# Antibody substitutions against a bacterial UPF0033 domain-containing protein

Target, a UPF0033 domain-containing protein (residues unprefixed): MSDITPDLELDLRGLLCPMPMVKVSQNISSVPVGGVIRAIATDAGAMADIPAWAKSTGNELLQAEQVDSEYVFLVKRVK

Starting antibody Fv (heavy chain H:, light chain L:, each numbered sequentially): VH: EVQLVESGPGLVQPSQSLSITCTVSGFSLKDDLVHWVRQSPGKGLEWLGVILPDGSVFYNAAFISRLSITKDNSKSQVFFKMNSLQPNDTAVYYCDRLDVDDFRVDYWGQGTLVTVSA VL: DVLMTQSPLSLPVSLGDQASISCRSSQTPLYKNSSIYVEWYLQKPGQSPKLLIYKSSNRFYGVPDRFSGSGSGTDFTLKISRVEAEDLGVYYCFQLLFEQFTFGGGTKLEIK

Folding the sequences together gives this model.
């Protein structure tokens, strides 16, 4: 578990690819620059989508890991 | 009453650039995605790219070297630019809405025919 | 690249027949364990495609209940229980898989 305190938590469980990534995209402007979104998904496609989105947009993926049947992401808004 | 309307040049000379404006109403570009597709005789429907609420864009790999999609949320407009057109780029070009809440590509513009002279 | 293989390419029918159209996705390794959302469209001559089915099996507003979508994994089917004249045209499936959004090649539903 990361000790980073997120500025926004998103519960994306039950959403199928690409919806977890789309929800992160929808919400990234709701945190300040340097702010962190924590997202939890259950669809394995999120492990492909959210990292690809972060790389393409220049936002920082601080963490992407599987905990049991859930996938947990920490994404830092860079700009 | 969601609407998308494409506005393009009609005729383009080979090697020139294509610019199309998609004007949307009935939804906000901050909330939903706009999806670009073209349709040509014999090739059917081809996905070109999508612009996300945060302004990030994902392109079909076959077009990424010559395609640029941008938007202006305050004007409710999405801008499509494709460089280096050739006759096989002749097609009807569409913009579509991907509705995030119901997760569906549900409304299409009427399309704009772009002809690249031979 | 991910493909959506649609079959048949042409489907001649008599009015009142049942019709069945299939699509198959060839997934990449990145999405092998994901569920896929599929949409179905009908395009009549001179018109934009119109949404029939979203999320693989949900009918869009105004779509008659003679249309049904089914499928899981990589194989998807659109069925029309009793074809009417207004159903004629070209049907497309569409895979909503991020960065690999892909249309099928189309199936022309036409009179024998």
């Amino acid at each position: 578990m990361s000790d980073i305190t997120p500025d926004l938590e998103l519960d994306l469980r039950g959403l199928l690819c690409p919806m977890p990534m789309v929800k992160v995209s929808q919400n990234i402007s709701s945190v300040p620059v340097g702010g962190v979104i924590r997202a939890i998904a259950t669809d394995a496609g999120a492990m492909a989508d959210i990292p690809a989105w972060a790389k393409s947009t220049g936002n920082e993926l601080l963490q992407a890991e599987q905990v049991d049947s859930e996938y947990v992401f920490l994404v830092k808004r860079v700009k | 009453e969601v609407q998308l309307v494409e506005s393009g040049p009609g005729l383009v000379q080979p090697s020139q650039s294509l610019s199309i404006t998609c004007t949307v109403s009935g939804f906000s570009l901050k909330d939903d995605l706009v999806h670009w597709v073209r349709q040509s005789p014999g090739k059917g429907l081809e996905w070109l790219g999508v612009i996300l609420p945060d302004g990030s864009v994902f392109y079909n790999a076959a077009f990424i070297s010559r395609l640029s999609i941008t938007k202006d949320n305050s004007k409710s407009q999405v801008f499509f630019k494709m460089n280096s057109l050739q006759p096989n780029d002749t097609a009807v070009y569409y913009c579509d809405r991907l509705d995030v809440d119901d997760f569906r590509v549900d409304y299409w513009g009427q399309g704009t025919l772009v002809t690249v002279s031979a | 690249d991910v493909l959506m293989t649609q079959s048949p390419l042409s489907l001649p029918v008599s009015l009142g027949d049942q019709a069945s159209i299939s699509c198959r996705s060839s997934q990449t390794p990145l999405y092998k364990n994901s569920s896929i959302y599929v949409e179905w469209y009908l395009q009549k001559p001179g018109q934009s495609p119109k949404l029939l089915i979203y999320k693989s099996s949900n009918r869009f507003y105004g779509v008659p209940d003679r249309f049904s979508g089914s499928g899981s994994g990589t194989d998807f089917t659109l069925k029309i229980s009793r074809v009417e004249a207004e159903d004629l045209g070209v049907y497309y499936c569409f895979q909503l898989l991020f960065e690999q959004f892909t249309f099928g090649g189309g199936t022309k539903l036409e009179i024998k």

All structures here are computed, and every binding outcome is a prediction drawn from them rather than a measurement.

## Round 1

Relative to the baseline, which is the starting design, is the H:P53→A variant a tighter or a looser binder of the target?

Prediction: Looser. In CDR-H2, H:P53 rests against Q26 on a target helix. With alanine, the complex cannot be modelled reliably. Proline restricts the backbone as well as supplying a nonpolar surface, so it may hold this loop in a shape that suits the helix. The baseline stands.

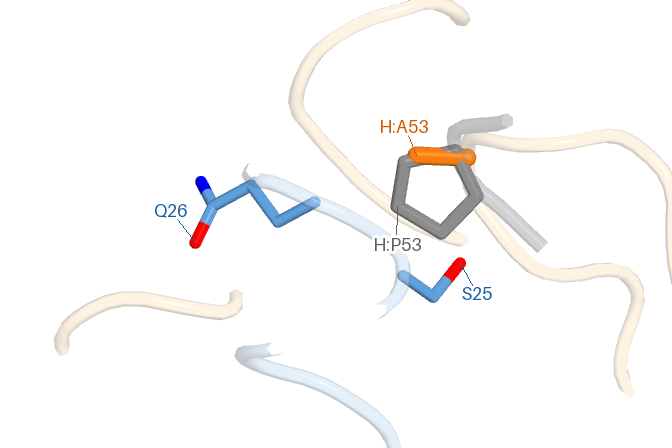
H:P53→A beside S25 and Q26, with the old side chain gray, the new one orange and target residues blue. Only one of the repeated predictions is pictured each time, with dashes for its possible hydrogen bonds; the description keeps to bonds found in a majority of the models.

## Round 2

What does H:L33→R do to the interaction with the target?

Prediction: It loosens the interaction greatly. H:L33, in CDR-H1, only grazes V22, yet arginine leaves the binder's placement uncertain. A long, charged side chain is probably hard to accommodate beside this nonpolar part of the helix. Leucine stays.

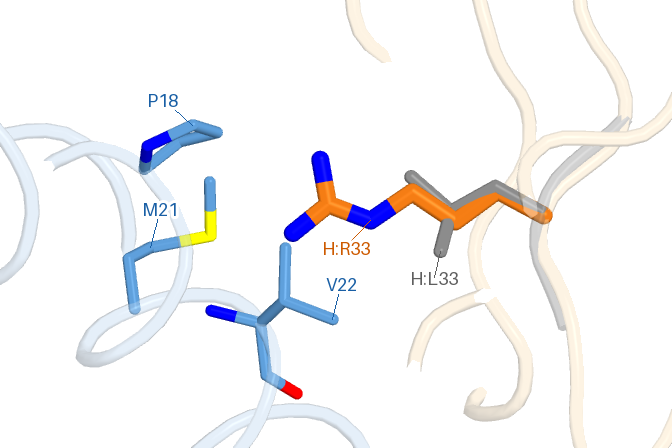
H:L33→R near P18, M21 and V22, with the variant laid onto the baseline's pose.

## Round 3

Should the L:L97→G variant bind the target worse than the baseline?

Prediction: No, it should bind better. L:L97, in CDR-L3, has no consistent contact with the target, while glycine lightly touches C17 and P18. Elsewhere, L:Y37 gains a hydrogen bond to the L16 backbone and contact with M19, and H:P53 reaches S25, though H:D54 loses I28.

Removing the side chain may let the light chain settle more closely around the target's L16–P18 loop. This variant becomes the baseline.

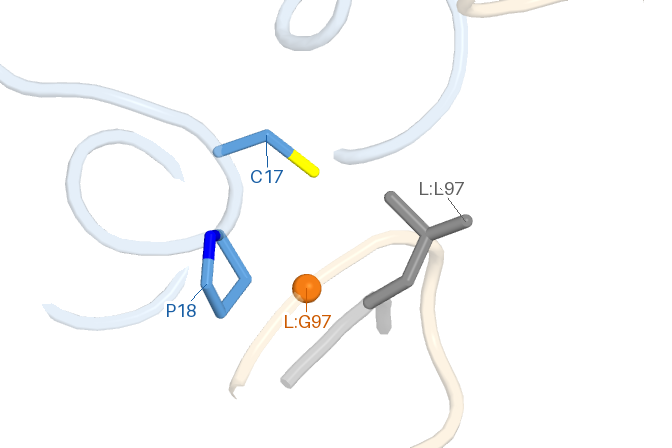
L:L97→G beside target residues C17 and P18.

## Round 4

Is the H:D54→N variant a tighter or a looser binder than the baseline?

Prediction: Much looser. H:D54, in CDR-H2, lies against S25 and W53 and hydrogen-bonds to both, with a further backbone hydrogen bond to S25. Asparagine yields no dependable model of the complex.

The two side chains are similar in size, but asparagine is neutral and trades an accepting oxygen for a donating amide nitrogen. The serine hydroxyl and tryptophan NH probably favor a carboxylate that can accept from both. Aspartate is retained.

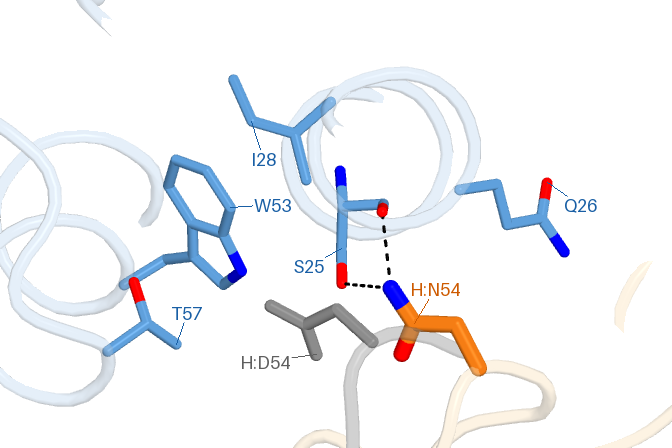
H:D54→N with target residues S25, Q26, I28, W53 and T57.

## Round 5

How does H:V100→I affect the interaction with the target?

Prediction: It loosens the interaction sharply. From CDR-H3, H:V100 nestles against V22, K23 and Q26 along one face of the helix. Isoleucine is also nonpolar and branched, and only one carbon larger, but the variant has no well-defined placement on the target. This suggests that valine already fills the available room. The baseline is unchanged.

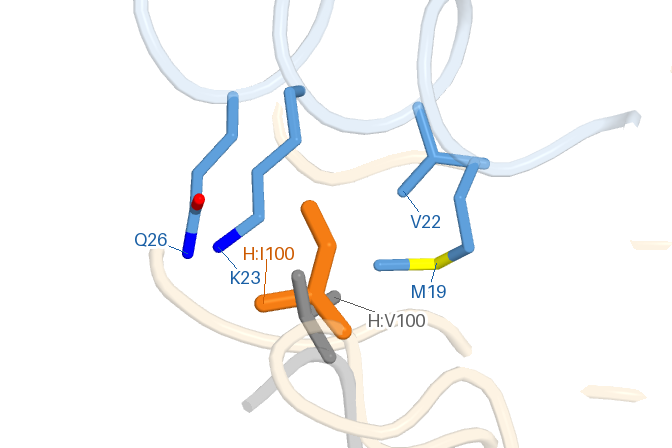
H:V100→I near M19, V22, K23 and Q26, with the variant laid onto the baseline's pose.

## Round 6

Would the H:V100→W variant be expected to bind worse than the baseline?

Prediction: Yes, far worse. Valine's fit against V22, K23 and Q26 again gives way to an uncertain complex. Tryptophan offers a broad surface for burial, but its rigid rings need space. Together with isoleucine, it points to a size limit that extra hydrophobicity cannot overcome. Valine stays.

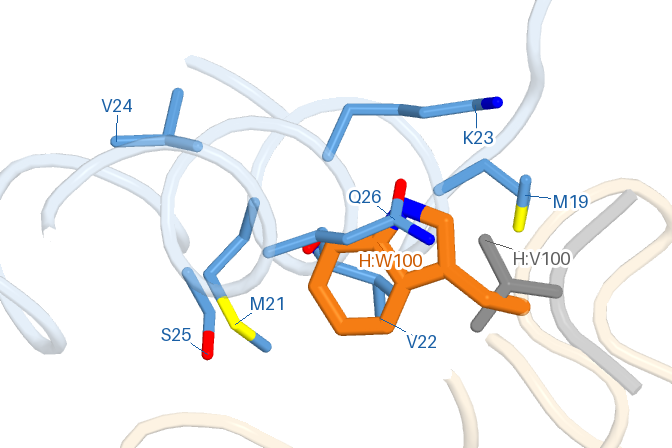
H:V100→W beside the target stretch from M19 to Q26, with the variant laid onto the baseline's pose.

## Round 7

Compared with the baseline, does the H:L52→A variant bind more tightly or more loosely?

Prediction: Much more loosely. H:L52, in CDR-H2, covers M21 and S25, a helical turn apart. With alanine, no trustworthy binding arrangement emerges. A methyl group probably cannot reach far enough to cover this surface or support the neighboring loop residues. The substitution is dropped.

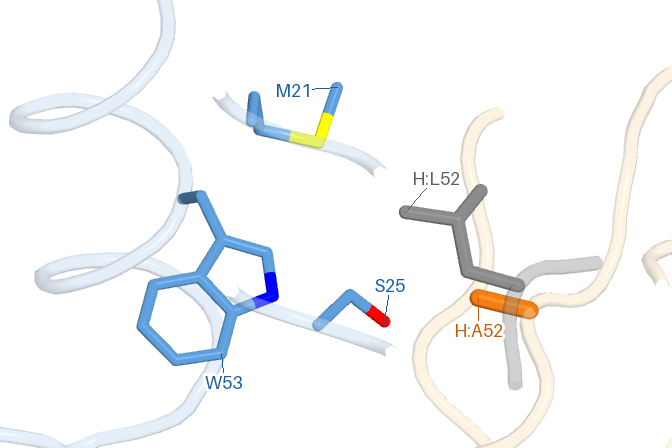
H:L52→A near M21, S25 and W53, with the variant laid onto the baseline's pose.

## Round 8

What happens to the interaction with H:P53→G?

Prediction: It loosens. In this baseline, proline touches both S25 and Q26, whereas glycine keeps no consistent target contact. Its neighbors suffer too: H:L52 loses M21 and S25, and H:D54 loses its backbone hydrogen bond to S25.

As with alanine, the likely cost is losing a ring that both meets the helix and braces CDR-H2. Proline remains.

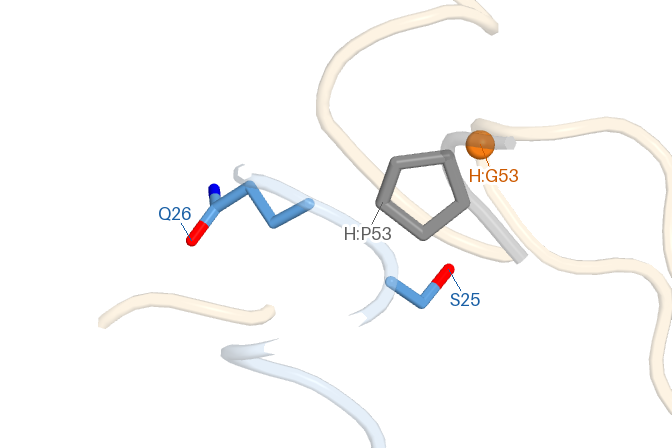
H:P53→G beside target residues S25 and Q26.

## Round 9

Should H:F103→L make the antibody a worse binder than the baseline?

Prediction: Yes, much worse. H:F103, in CDR-H3, lies against P18 and M19, where the target's loop enters the helix. The leucine variant cannot be positioned with confidence. Aromatic faces pair well with proline rings and methionine side chains, and leucine, though nonpolar, probably lacks the necessary breadth. Phenylalanine is kept.

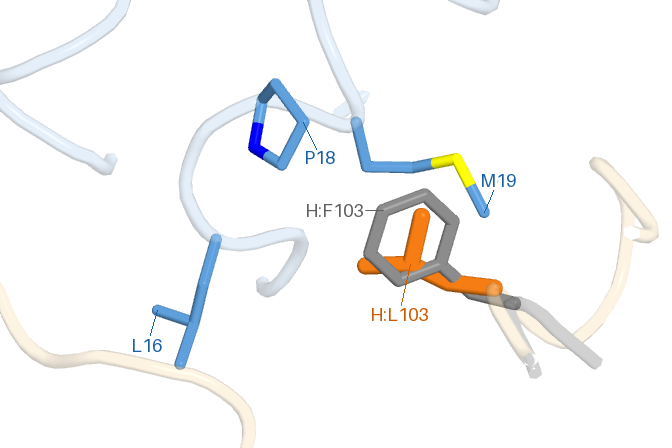
H:F103→L with target residues L16, P18 and M19.

## Round 10

Is the H:L52→P variant tighter or looser on the target than the baseline?

Prediction: Far looser. Leucine's contacts with M21 and S25 give way to an unreliable model, as they do with alanine. Both replacements are shorter, which suggests that reach matters here. A proline directly before H:P53 may also distort the loop. The baseline holds.

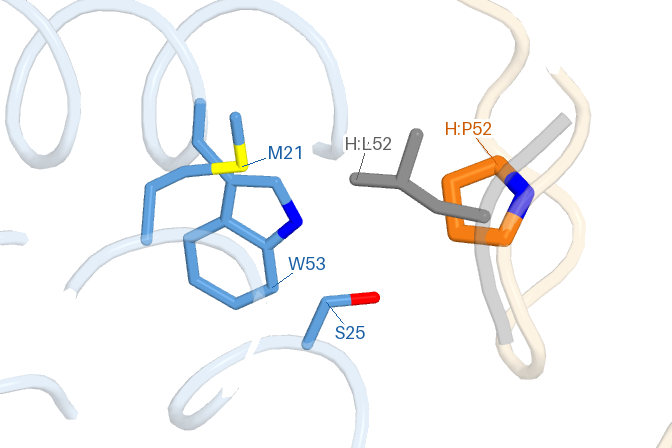
H:L52→P near M21, S25 and W53, with the variant laid onto the baseline's pose.

## Round 11

What does L:E99→T do to the interaction with the target?

Prediction: It tightens the interaction. The CDR-L3 glutamate just brushes A52, and threonine instead brushes M21 and D49, while L:Y37 loses contact with M19.

These light contacts explain little by themselves. A plausible reason is that threonine removes a negative charge close to the acidic D49. The substitution joins L:L97→G in the baseline.

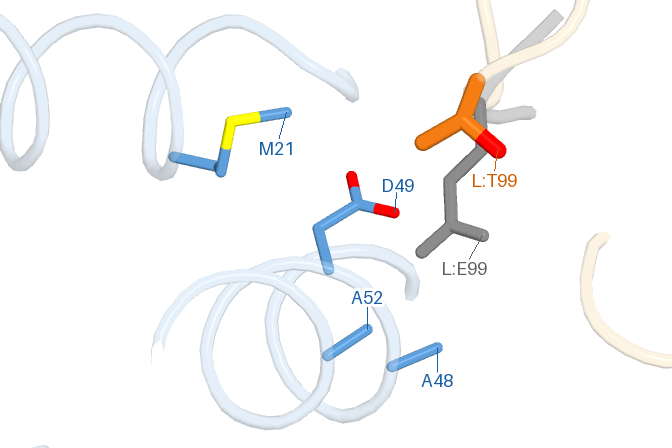
L:E99→T among target residues M21, A48, D49 and A52.

## Round 12

Is the L:S35→Y variant likely to bind worse than the baseline?

Prediction: Yes, far worse. In CDR-L1, serine only skims L16, while tyrosine makes fuller contact with it, and a salt bridge appears between H:D101 and K23. However, L:Y31 loses its hydrogen bond to D49, and L:F101 comes away from P18.

The bulky ring may shift the light chain, gaining local contact at the expense of more valuable interactions. Serine stays.

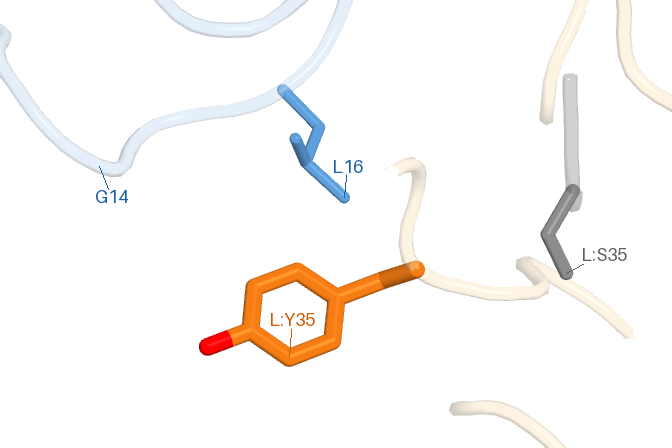
L:S35→Y near G14 and L16, with the baseline binder laid onto the variant's pose.

## Round 13

Relative to the baseline, is the H:D31→Y variant a tighter or a looser binder?

Prediction: Neither; affinity is about the same. This CDR-H1 position hydrogen-bonds to Q26 through its backbone with either residue, which may explain its tolerance. Tyrosine also leans on Q26, but L:Y31, on the other chain, loses contact with A48. With no clear net gain, the baseline keeps aspartate.

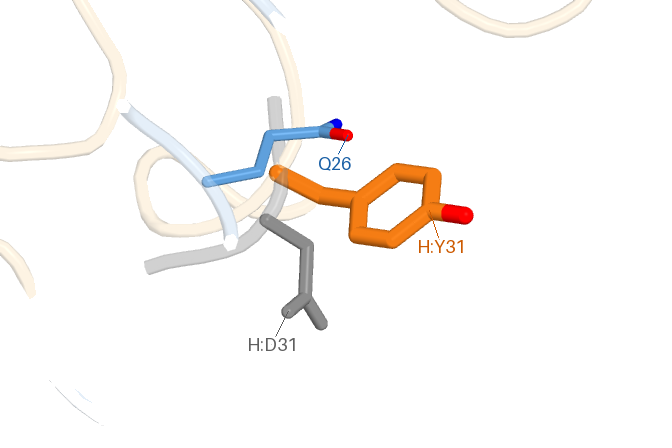
H:D31→Y beside target residue Q26.

## Round 14

How does H:V105→T change the interaction with the target?

Prediction: It tightens the interaction. Neither valine nor threonine at this CDR-H3 position touches the target consistently, though L:Y37 regains its contact with M19.

Threonine keeps valine's branched shape while replacing a methyl with a hydroxyl. An indirect effect on the loop or on chain pairing is possible, but the contacts do not establish a cause. The substitution is carried into the baseline.

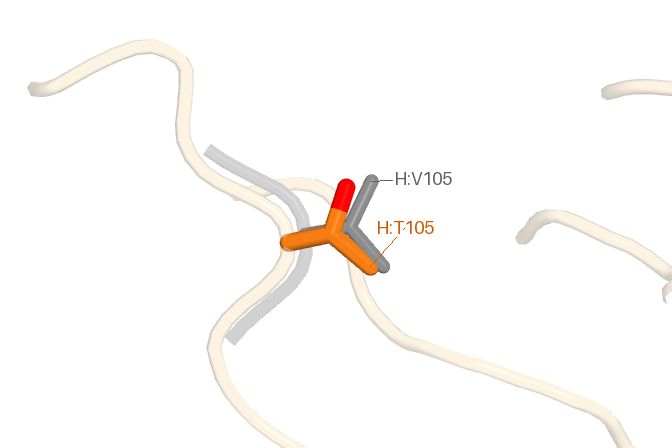
H:V105→T, with no target residue close enough to be drawn.

## Round 15

Should the L:T99→R variant bind the target worse than the baseline?

Prediction: No, it should bind better. Threonine makes only glancing contact with M21 and D49. Arginine extends along M21 and A52 and forms a salt bridge with D49, although H:L52 loses its own contact with M21.

Arginine's hydrocarbon stem suits the nonpolar neighbors, and its tip complements the acid. The progression from negative glutamate through neutral threonine to positive arginine suggests that charge matters here. Arginine is carried forward.

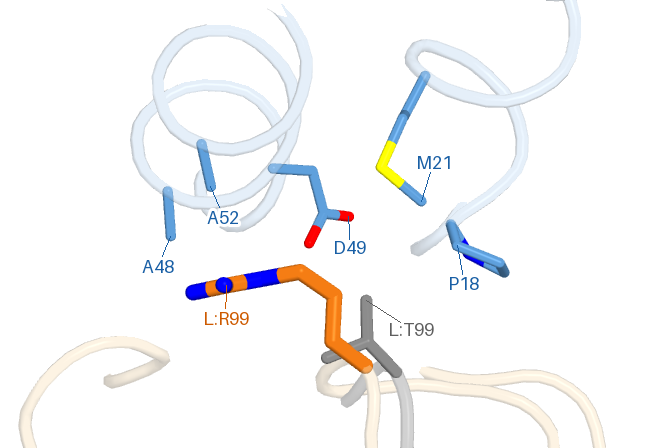
L:T99→R among target residues P18, M21, A48, D49 and A52.

## The resulting design

The best design overall carries L:L97→G + L:E99→R + H:V105→T. Its interface is modelled with confidence, and it is predicted to bind far better than the starting antibody.

Final sequence: VH: EVQLVESGPGLVQPSQSLSITCTVSGFSLKDDLVHWVRQSPGKGLEWLGVILPDGSVFYNAAFISRLSITKDNSKSQVFFKMNSLQPNDTAVYYCDRLDVDDFRTDYWGQGTLVTVSA VL: DVLMTQSPLSLPVSLGDQASISCRSSQTPLYKNSSIYVEWYLQKPGQSPKLLIYKSSNRFYGVPDRFSGSGSGTDFTLKISRVEAEDLGVYYCFQLGFRQFTFGGGTKLEIK

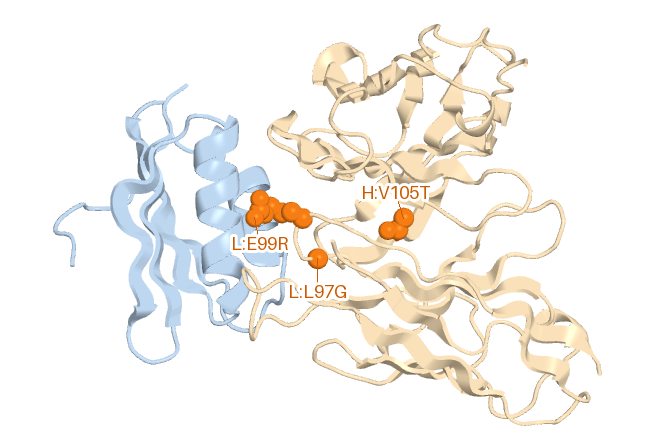
The whole final complex, with the target pale blue, the binder pale orange and side chains that differ from the start as orange spheres.

## What this target wants from a binder

Along the M19–Q26 helix, the predictions favor closely fitted heavy-chain residues: leucine at H:33 and H:52, proline at H:53, a compact valine at H:100 and an aromatic ring at H:103 against P18 and M19. H:54 needs its carboxylate for S25 and W53. H:31, which bonds through its backbone, accepts aspartate or tyrosine.

On the light chain, they favor arginine at L:99 opposite D49, glycine at L:97 beside C17 and P18, and a small serine at L:35 beside L16. L:Y31 and L:Y37 add aromatic contact and hydrogen bonds to D49 and the L16 backbone, respectively, though neither is varied here. Threonine is favored at H:105, apparently indirectly.

The predictions argue against extra bulk at H:100 or L:35, arginine at H:33, shorter side chains at H:52 or H:53, and an acid at L:99. Even conservative substitutions at H:54, H:100 and H:103 carry a large predicted cost, while the gains come from positions that begin with little or no target contact.